# Nanobody design against a MoxR-like ATPase

The target is a MoxR-like ATPase from Bacteroidota.

Target sequence: MVSKIIVEQHLLKYIAELIVATRSNRFLYLGASPRASISILKASKAFAAMAGRDFVTPEDIKRAVTPVLHHRVIVTPEREMEGVTSKQIINQIIETVEIPR

Starting nanobody, numbered sequentially along the chain: QVQLVESGGGLVQAGGSLRLSCAASGYTDGIIYMGWFRQAPGKEREGVAAMIISDGSPLYADSVKGRFTISRDKGKNTVYLQMDSLKPEDTATYYCAALVGGPDDEVYEQWGQGTQVTVSS

Co-folded model of the target and the binder:
Amino acid sequence: MVSKIIVEQHLLKYIAELIVATRSNRFLYLGASPRASISILKASKAFAAMAGRDFVTPEDIKRAVTPVLHHRVIVTPEREMEGVTSKQIINQIIETVEIPR
Amino acid sequence: QVQLVESGGGLVQAGGSLRLSCAASGYTDGIIYMGWFRQAPGKEREGVAAMIISDGSPLYADSVKGRFTISRDKGKNTVYLQMDSLKPEDTATYYCAALVGGPDDEVYEQWGQGTQVTVSS
């Protein structure tokens, strides 16, 4: 049943743009691997299934990003010394990356 | 590597309350959510409620909103489902479930053994 959960093309692009944003963010010494997009997609489908839906929404993706990625990025030493966490940076990326039309 | 231990099921009259608990152990750092699914005989398993571990946000199925409340202790390894205003249609086996981000970018589901909730009219 999960294998039949629909993901529209623009949402696949959105996931890719989130990954790219982690790899270009100045506060991250190491951004997320491109393989992490598959993990986000799987988690997004799990959230959709939890809600009883057969399709992924942008909210499913937003919910999945931080829990999947916060252990897969490395904050710069400067920001880490200031107390900035990977979760904070990822949440900021979610707020700034627009959902493609 | 994640183990889930659930408790709290039982028999209750319509309008009554039950509280389920689920404790996680083992590889808990990768848990994305913990929550409950339920399955009545002859029906597909359906989501009930979940707690997103990273920020404590609850998610509820429409059929239980306003009646069920998910919460967690400060250790975040145990979640609770308070079930109020129970109806006969809530009768099902309730399974604790965790969505886990494993090593090497794996994502998988871990399930408890289930606890029976029976609501009599």
């Amino acid at each position: 049943m999960v294998s039949k959960i629909i993901v529209e093309q623009h949402l696949l692009k959105y996931i890719a743009e989130l990954i790219v944003a982690t790899r270009s963010n100045r506060f991250l010494y190491l951004g997320a691997s491109p393989r992490a997009s598959i993990s986000i997609l799987k988690a997004s489908k799990a959230f959709a299934a939890m809600a009883g839906r057969d399709f992924v929404t942008p909210e499913d993706i937003k919910r999945a990003v931080t829990p999947v990625l916060h252990h897969r990025v490395i904050v710069t030493p400067e920001r880490e010394m200031e107390g900035v966490t990977s979760k904070q940076i990822i949440n900021q990326i979610i707020e700034t990356v627009e959902i493609p039309r | 590597q994640v183990q889930l231990v659930e408790s709290g099921g039982g028999l209750v009259q319509a309008g009554g309350s039950l509280r389920l608990s689920c404790a996680a152990s083992g590889y808990t750092d990768g848990i994305i959510y913990m929550g409950w699914f339920r399955q009545a005989p002859g029906k597909e398993r359906e989501g009930v409620a979940a707690m997103i571990i990273s920020d404590g946000s609850p998610l509820y199925a429409d059929s239980v909103k306003g009646r069920f409340t998910i919460s967690r202790d400060k250790g975040k390894n145990t979640v609770y489902l308070q079930m109020d205003s129970l109806k006969p249609e809530d009768t099902a086996t309730y399974y604790c479930a965790a969505l886990v981000g494993g090593p090497d970018d794996e994502v998988y589901e871990q399930w408890g053994q289930g606890t029976q909730v029976t609501v009599s009219s």

All structures and binding effects described here are predicted by computation rather than measured.

1. The first step, Val107→Phe in the binder's CDR3, replaces a residue that packs against target Ser39 and Lys42. Predicted binding is greatly weakened relative to the starting design, which remains the template. The variant has no reliable bound arrangement, probably because the ring is too bulky for this spot.

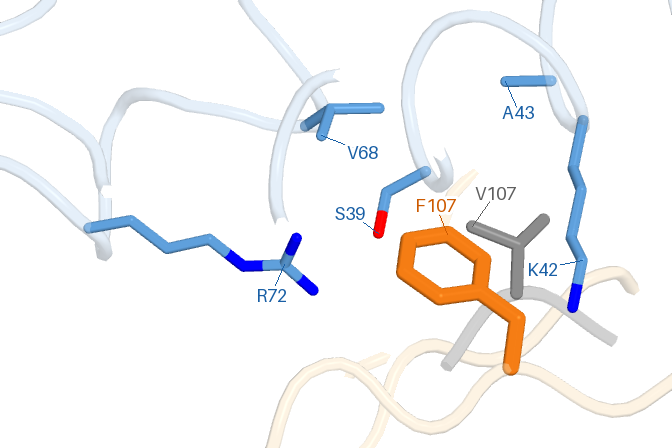
Val107→Phe near target Ser39, Lys42 and Ala43, with the old side chain gray, the new one orange and target residues blue. Each close-up shows one of several predicted models, with close polar atoms joined by dashes; only those that persist from model to model count as bonds in the text.

2. Glu106→Val alters a CDR3 residue that only grazes target Ser39 and Arg72. Interaction is predicted to be disfavoured relative to the template. No dependable binding mode emerges, which such marginal contacts do not explain.

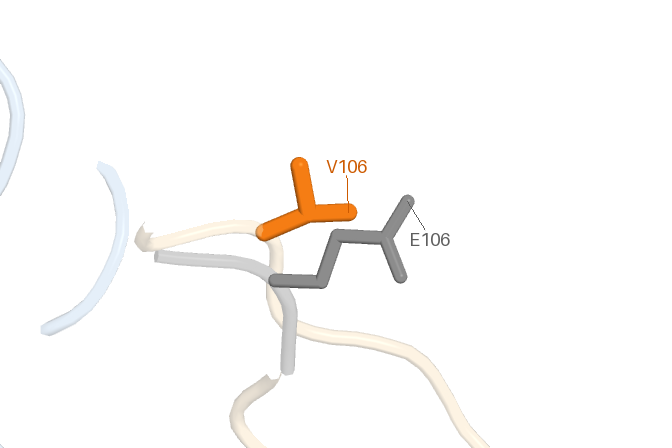
Glu106→Val, with no target residue near enough to be drawn.

3. Asp29→Asn removes a charge from CDR1, where the aspartate brushes target His71. The variant is expected to roughly equal the template and is not kept. Asparagine makes the same faint contact, suggesting that the charge matters little.

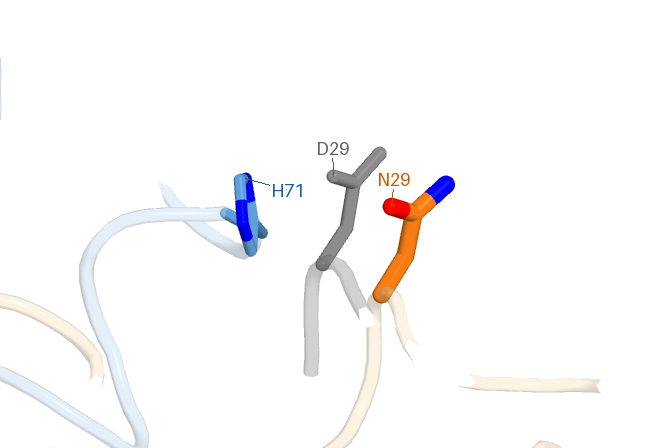
Asp29→Asn beside target His71.

4. Leu99→Thr changes a CDR3 residue resting on target Ala43 and Ala46. The prediction is much worse than for the template. The complex becomes uncertain, plausibly because the shorter, more polar threonine cannot cover these small nonpolar residues.

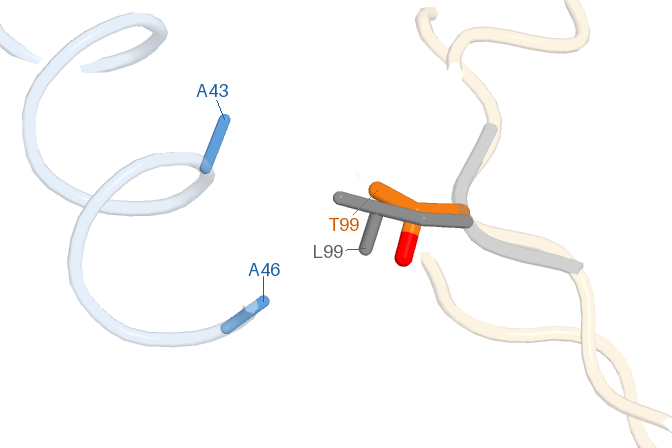
Leu99→Thr with target Ala43 and Ala46.

5. Val107→Trp returns to the valine lying against target Ser39 and Lys42. Computed binding is sharply weakened relative to the template. As with phenylalanine, no convincing complex forms, consistent with limited room along this helix.

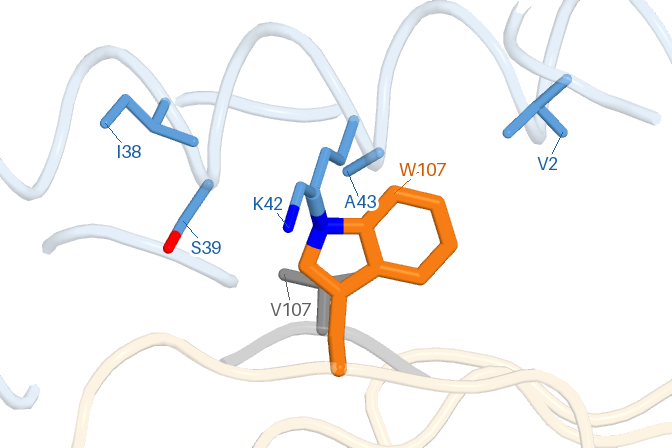
Val107→Trp among target Val2, Ile38, Ser39, Lys42 and Ala43.

6. Ala50→Thr enlarges a CDR2 residue that packs on target Met50. The modelled interaction is strongly disfavoured. The binder's placement becomes unreliable, suggesting that a branched, polar side chain fits poorly against the methionine.

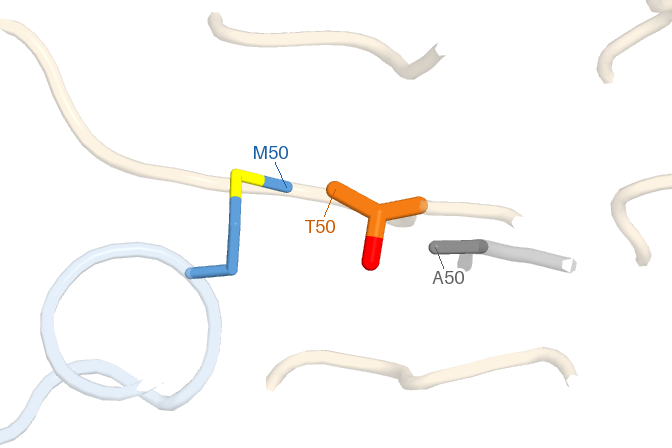
Binder Ala50→Thr facing target Met50.

7. Ala50→Tyr puts an aromatic ring in place of the same alanine against target Met50. The variant is expected to fall far short of the template. Again no trustworthy arrangement appears, so the methionine probably needs the space that alanine leaves.

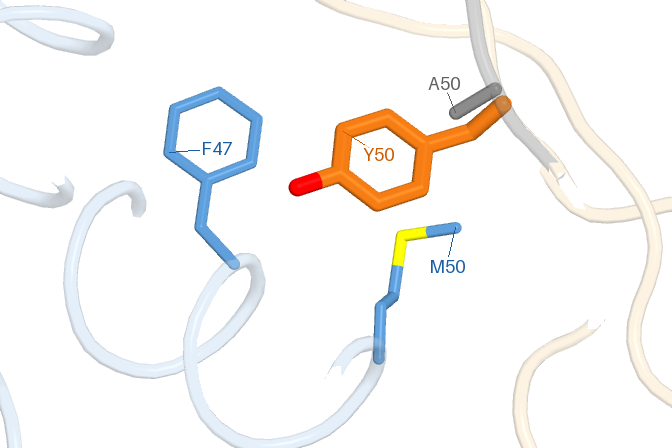
Binder Ala50→Tyr near target Phe47 and Met50.

8. Leu59→Gln and Leu99→Val are made together. Leu59, in CDR2, contacts target Phe47 and Arg63, while Leu99 covers target Ala43 and Ala46. The predicted result is far worse, and the starting design remains the template. The binding mode is unresolved. Both replacements could reduce nonpolar packing, but their effects cannot be separated.

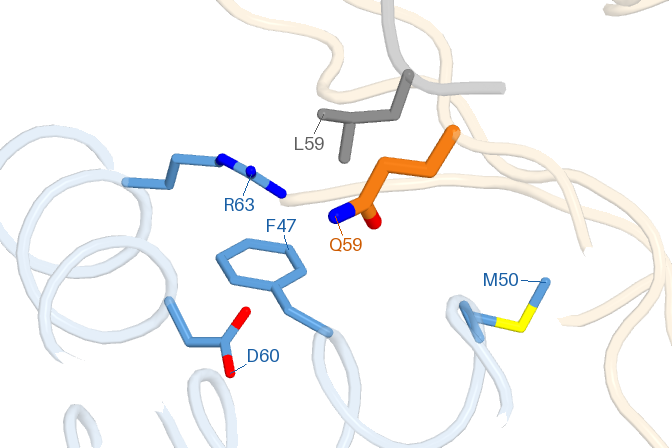
Leu59→Gln near target Phe47, Met50, Asp60 and Arg63.

9. Gly102→Asp adds an acidic side chain where CDR3 lightly touches target Arg72. Predicted binding is essentially unchanged, and the replacement is not kept. Asp102 forms a backbone hydrogen bond with Arg72, and binder Glu106 gains a salt bridge to target Lys42. The cost of desolvating these polar groups may offset their benefit.

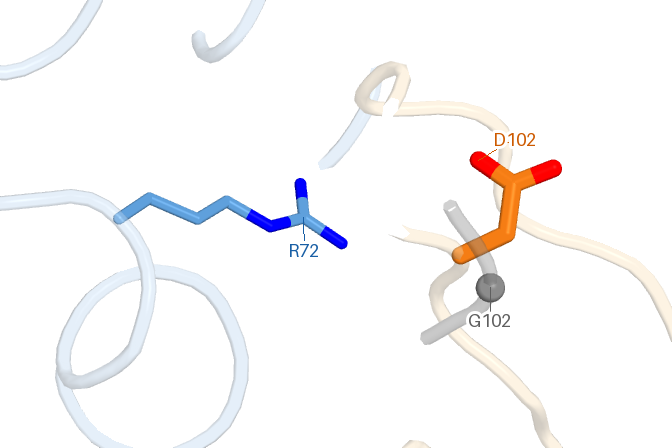
Gly102→Asp beside target Arg72.

10. Glu109→Tyr replaces a CDR3 residue that scarcely reaches target Ala46. Interaction is predicted to be strongly favoured, and this variant becomes the template. Tyr109 packs on Ala46, while binder Tyr33 gains both packing with that alanine and a hydrogen bond to its backbone. Binder Ser54 now meets target Pro67, although binder Leu59 loses target Arg63. A ring probably suits this nonpolar surface better than a carboxylate does.

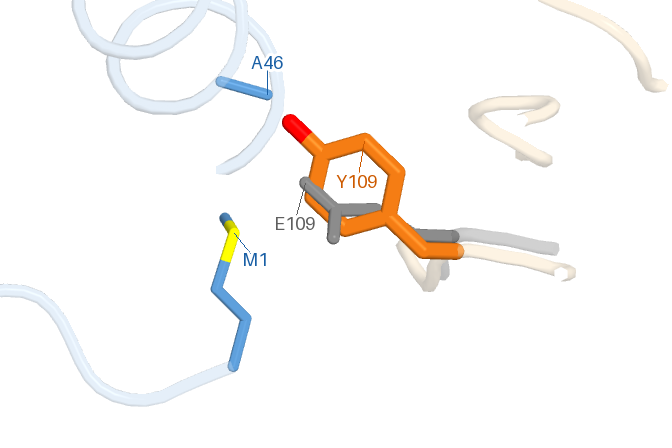
Glu109→Tyr near target Met1 and Ala46.

11. Gly101→Leu adds a side chain at a CDR3 position with no steady target contact. The variant is expected to surpass the template and takes its place. Leu101 packs against target Val68 and Arg72, while binder Ser54 no longer packs on target Pro67. Leucine likely fills vacant space beside the valine and the arginine's hydrocarbon stem.

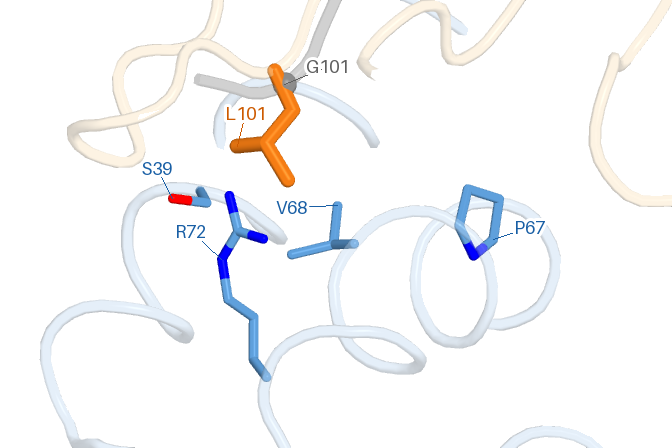
Gly101→Leu among target Ser39, Pro67, Val68 and Arg72.

12. Asp105→Asn neutralizes a CDR3 residue that, in this template, packs and forms salt bridges with target Arg35 and Arg72, and makes a backbone hydrogen bond with target Ser39. The prediction is much worse. Asn105 retains the Ser39 bond and both packs and hydrogen-bonds with Arg72, but loses Arg35 and both salt bridges. Because the two side chains are similar in shape, the negative charge appears to be what matters.

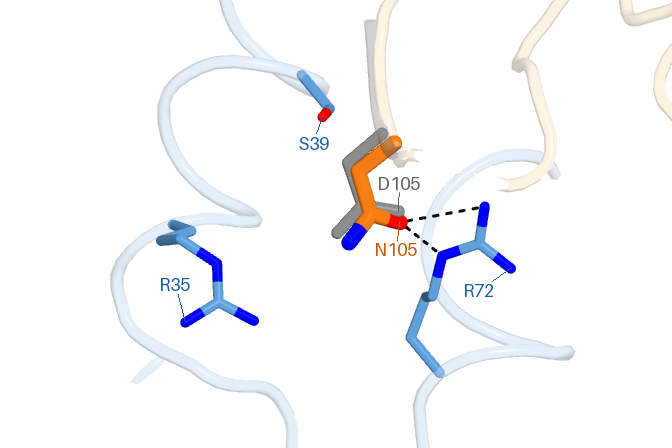
Asp105→Asn with target Arg35, Ser39 and Arg72.

13. Ile32→Arg and Leu101→Arg introduce two positive charges. Ile32, in CDR1, packs on target Phe47 and Pro67, and Leu101 on target Val68 and Arg72. Computed binding is greatly weakened relative to the template. No credible complex results. Charge on a nonpolar patch and repulsion from Arg72 are both plausible causes, and neither is isolated.

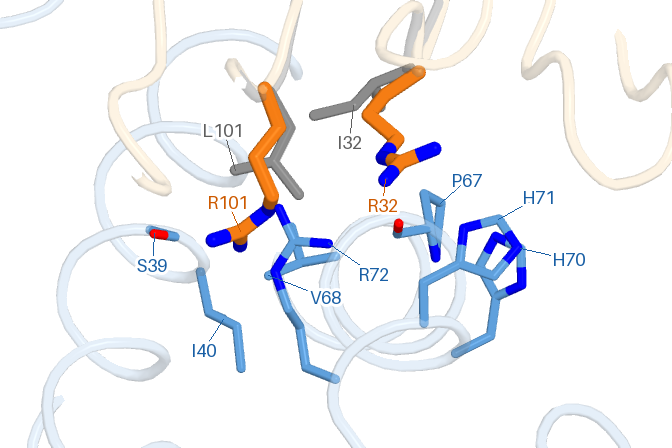
Ile32→Arg and Leu101→Arg near target Pro67, Val68, His71 and Arg72.

14. Leu101→Trp is combined with Tyr109→Thr. The leucine contacts target Val68 and Arg72, and the tyrosine packs on target Ala46 and hydrogen-bonds to its backbone. The modelled interaction is heavily disfavoured. Trp101 trades Val68 for target His71 while keeping Arg72, and Thr109 makes no lasting contact. Binder Val107 gains target Ala43, but binder Gly102 loses a backbone hydrogen bond with Arg72. In view of step 10, losing the tyrosine probably contributes, although tryptophan may also fit poorly.

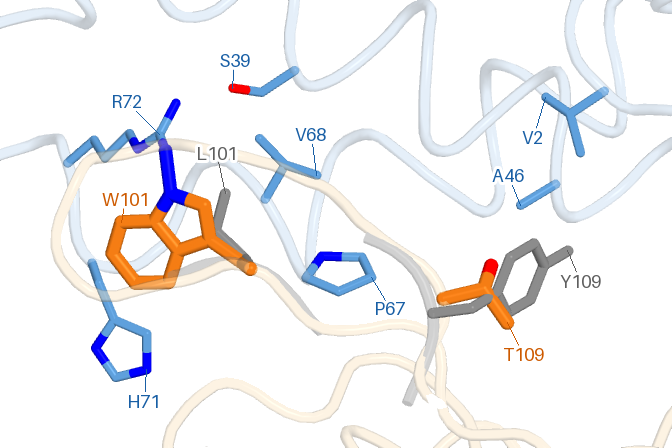
Leu101→Trp and Tyr109→Thr with target Ala46, Val68, His71 and Arg72.

15. Val107→Ala shortens the residue packed against target Ser39 and Lys42. The variant is expected to fall well below the template in binding, by a large margin. Its position on the target is uncertain. Together with the aromatic replacements, this suggests a close size requirement, with alanine too small and rings too large.

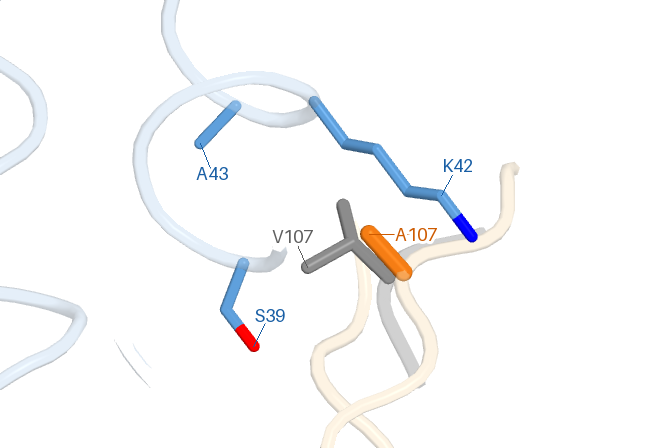
Val107→Ala with target Ser39, Lys42 and Ala43.

16. Ser54→Ile in CDR2 accompanies Val100→Ile in CDR3. The serine just skims target Pro67 and Lys87, and the valine has no consistent target contact. The predicted result is better, and both replacements enter the template. Ile54 packs against target Thr66, Pro67, His70 and Lys87, whereas Ile100 still makes no steady contact. The added packing makes Ile54 the likelier source of the gain, but neither replacement is tested alone.

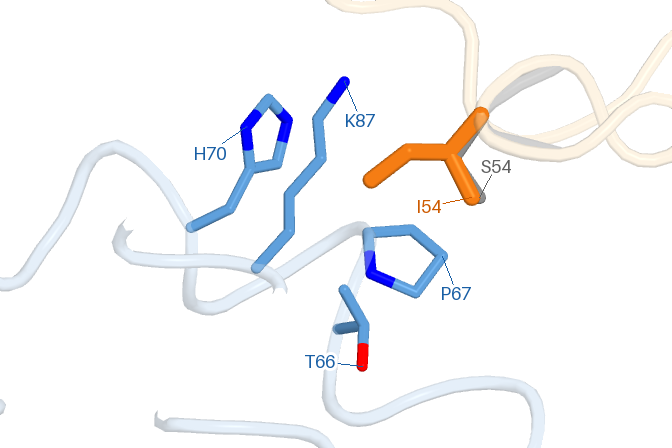
Ser54→Ile among target Thr66, Pro67, His70 and Lys87.

17. Tyr33→Asn removes a CDR1 ring that packs on target Ala46, Phe47 and Met50 and hydrogen-bonds to the Ala46 backbone. Predicted binding is weakened relative to the template. Asn33 keeps only Phe47, and the binder's framework residue Phe37 loses its contact with target Ala49. Asparagine seems too short to span the helix face or reach its backbone.

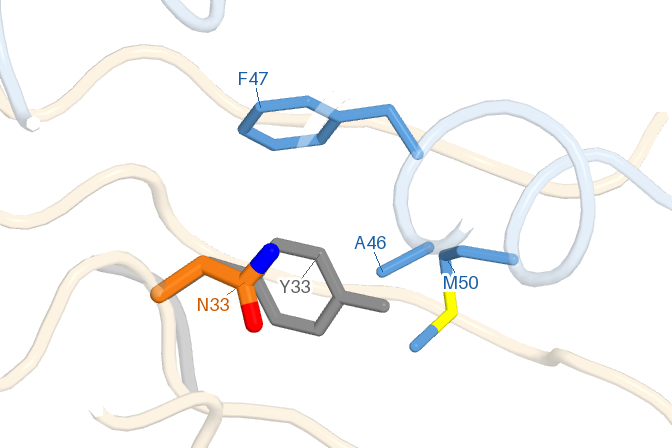
Tyr33→Asn with target Ala46, Phe47 and Met50.

18. Ile32→Gln and Ile54→His replace two nonpolar residues. Ile32 rests on target Phe47 and Pro67, and Ile54 on target Thr66, Pro67, His70 and Lys87. Interaction is predicted to be strongly disfavoured, so the template stands. Gln32 only grazes Pro67, His54 only grazes Pro67 and Lys87, and binder Leu101 loses target Arg72. Binder Leu59 gains target Ala51 and binder Tyr109 a hydrogen bond to the target Ala46 backbone. These gains apparently cannot make up for the packing lost around Pro67, though each replacement's share is unknown.

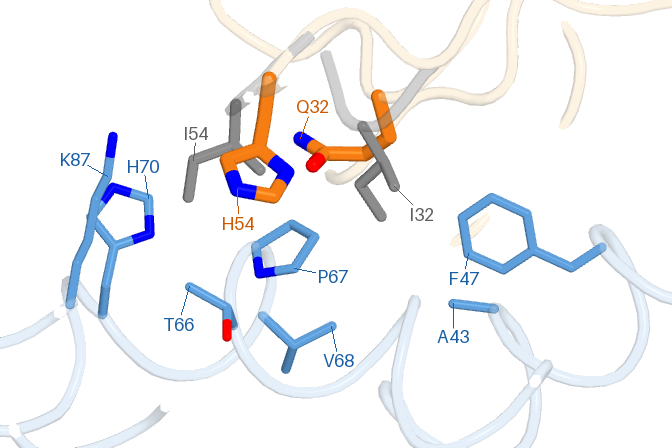
Ile32→Gln and Ile54→His near target Phe47, Thr66, Pro67, His70 and Lys87.

The best design is that of step 16, carrying Ser54→Ile, Val100→Ile, Gly101→Leu and Glu109→Tyr. Its interface is modelled with confidence, and its predicted binding is far better than that of the starting design.

Final sequence: QVQLVESGGGLVQAGGSLRLSCAASGYTDGIIYMGWFRQAPGKEREGVAAMIIIDGSPLYADSVKGRFTISRDKGKNTVYLQMDSLKPEDTATYYCAALILGPDDEVYYQWGQGTQVTVSS

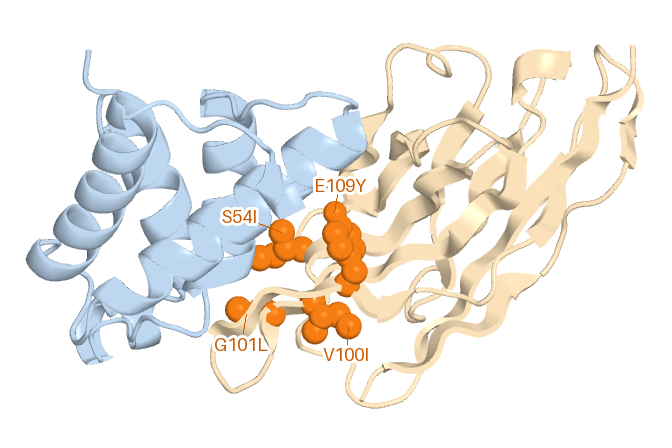
The final complex, with the target pale blue, the binder pale orange and side chains differing from the start as orange spheres.

The predictions favour broad nonpolar coverage of the target helix running from Ala43 to Met50. The binder supplies this with leucine at 99, tyrosines at 33 and 109 and a small alanine at 50, supported by Phe37, Ile52 and Leu59. Around target Pro67 and Val68, they favour aliphatic side chains: isoleucine at binder positions 32 and 54 and leucine at 101. Binder position 105 is best kept acidic, to pair with target Arg72, and valine is the preferred size at 107 among those tried.

The predictions argue against enlarging binder position 50, putting a ring or alanine at 107, shortening 33 or 99, neutralizing 105 and placing valine at 106. Polar or positive residues at the aliphatic positions also appear unfavourable, although that evidence comes mostly from paired replacements.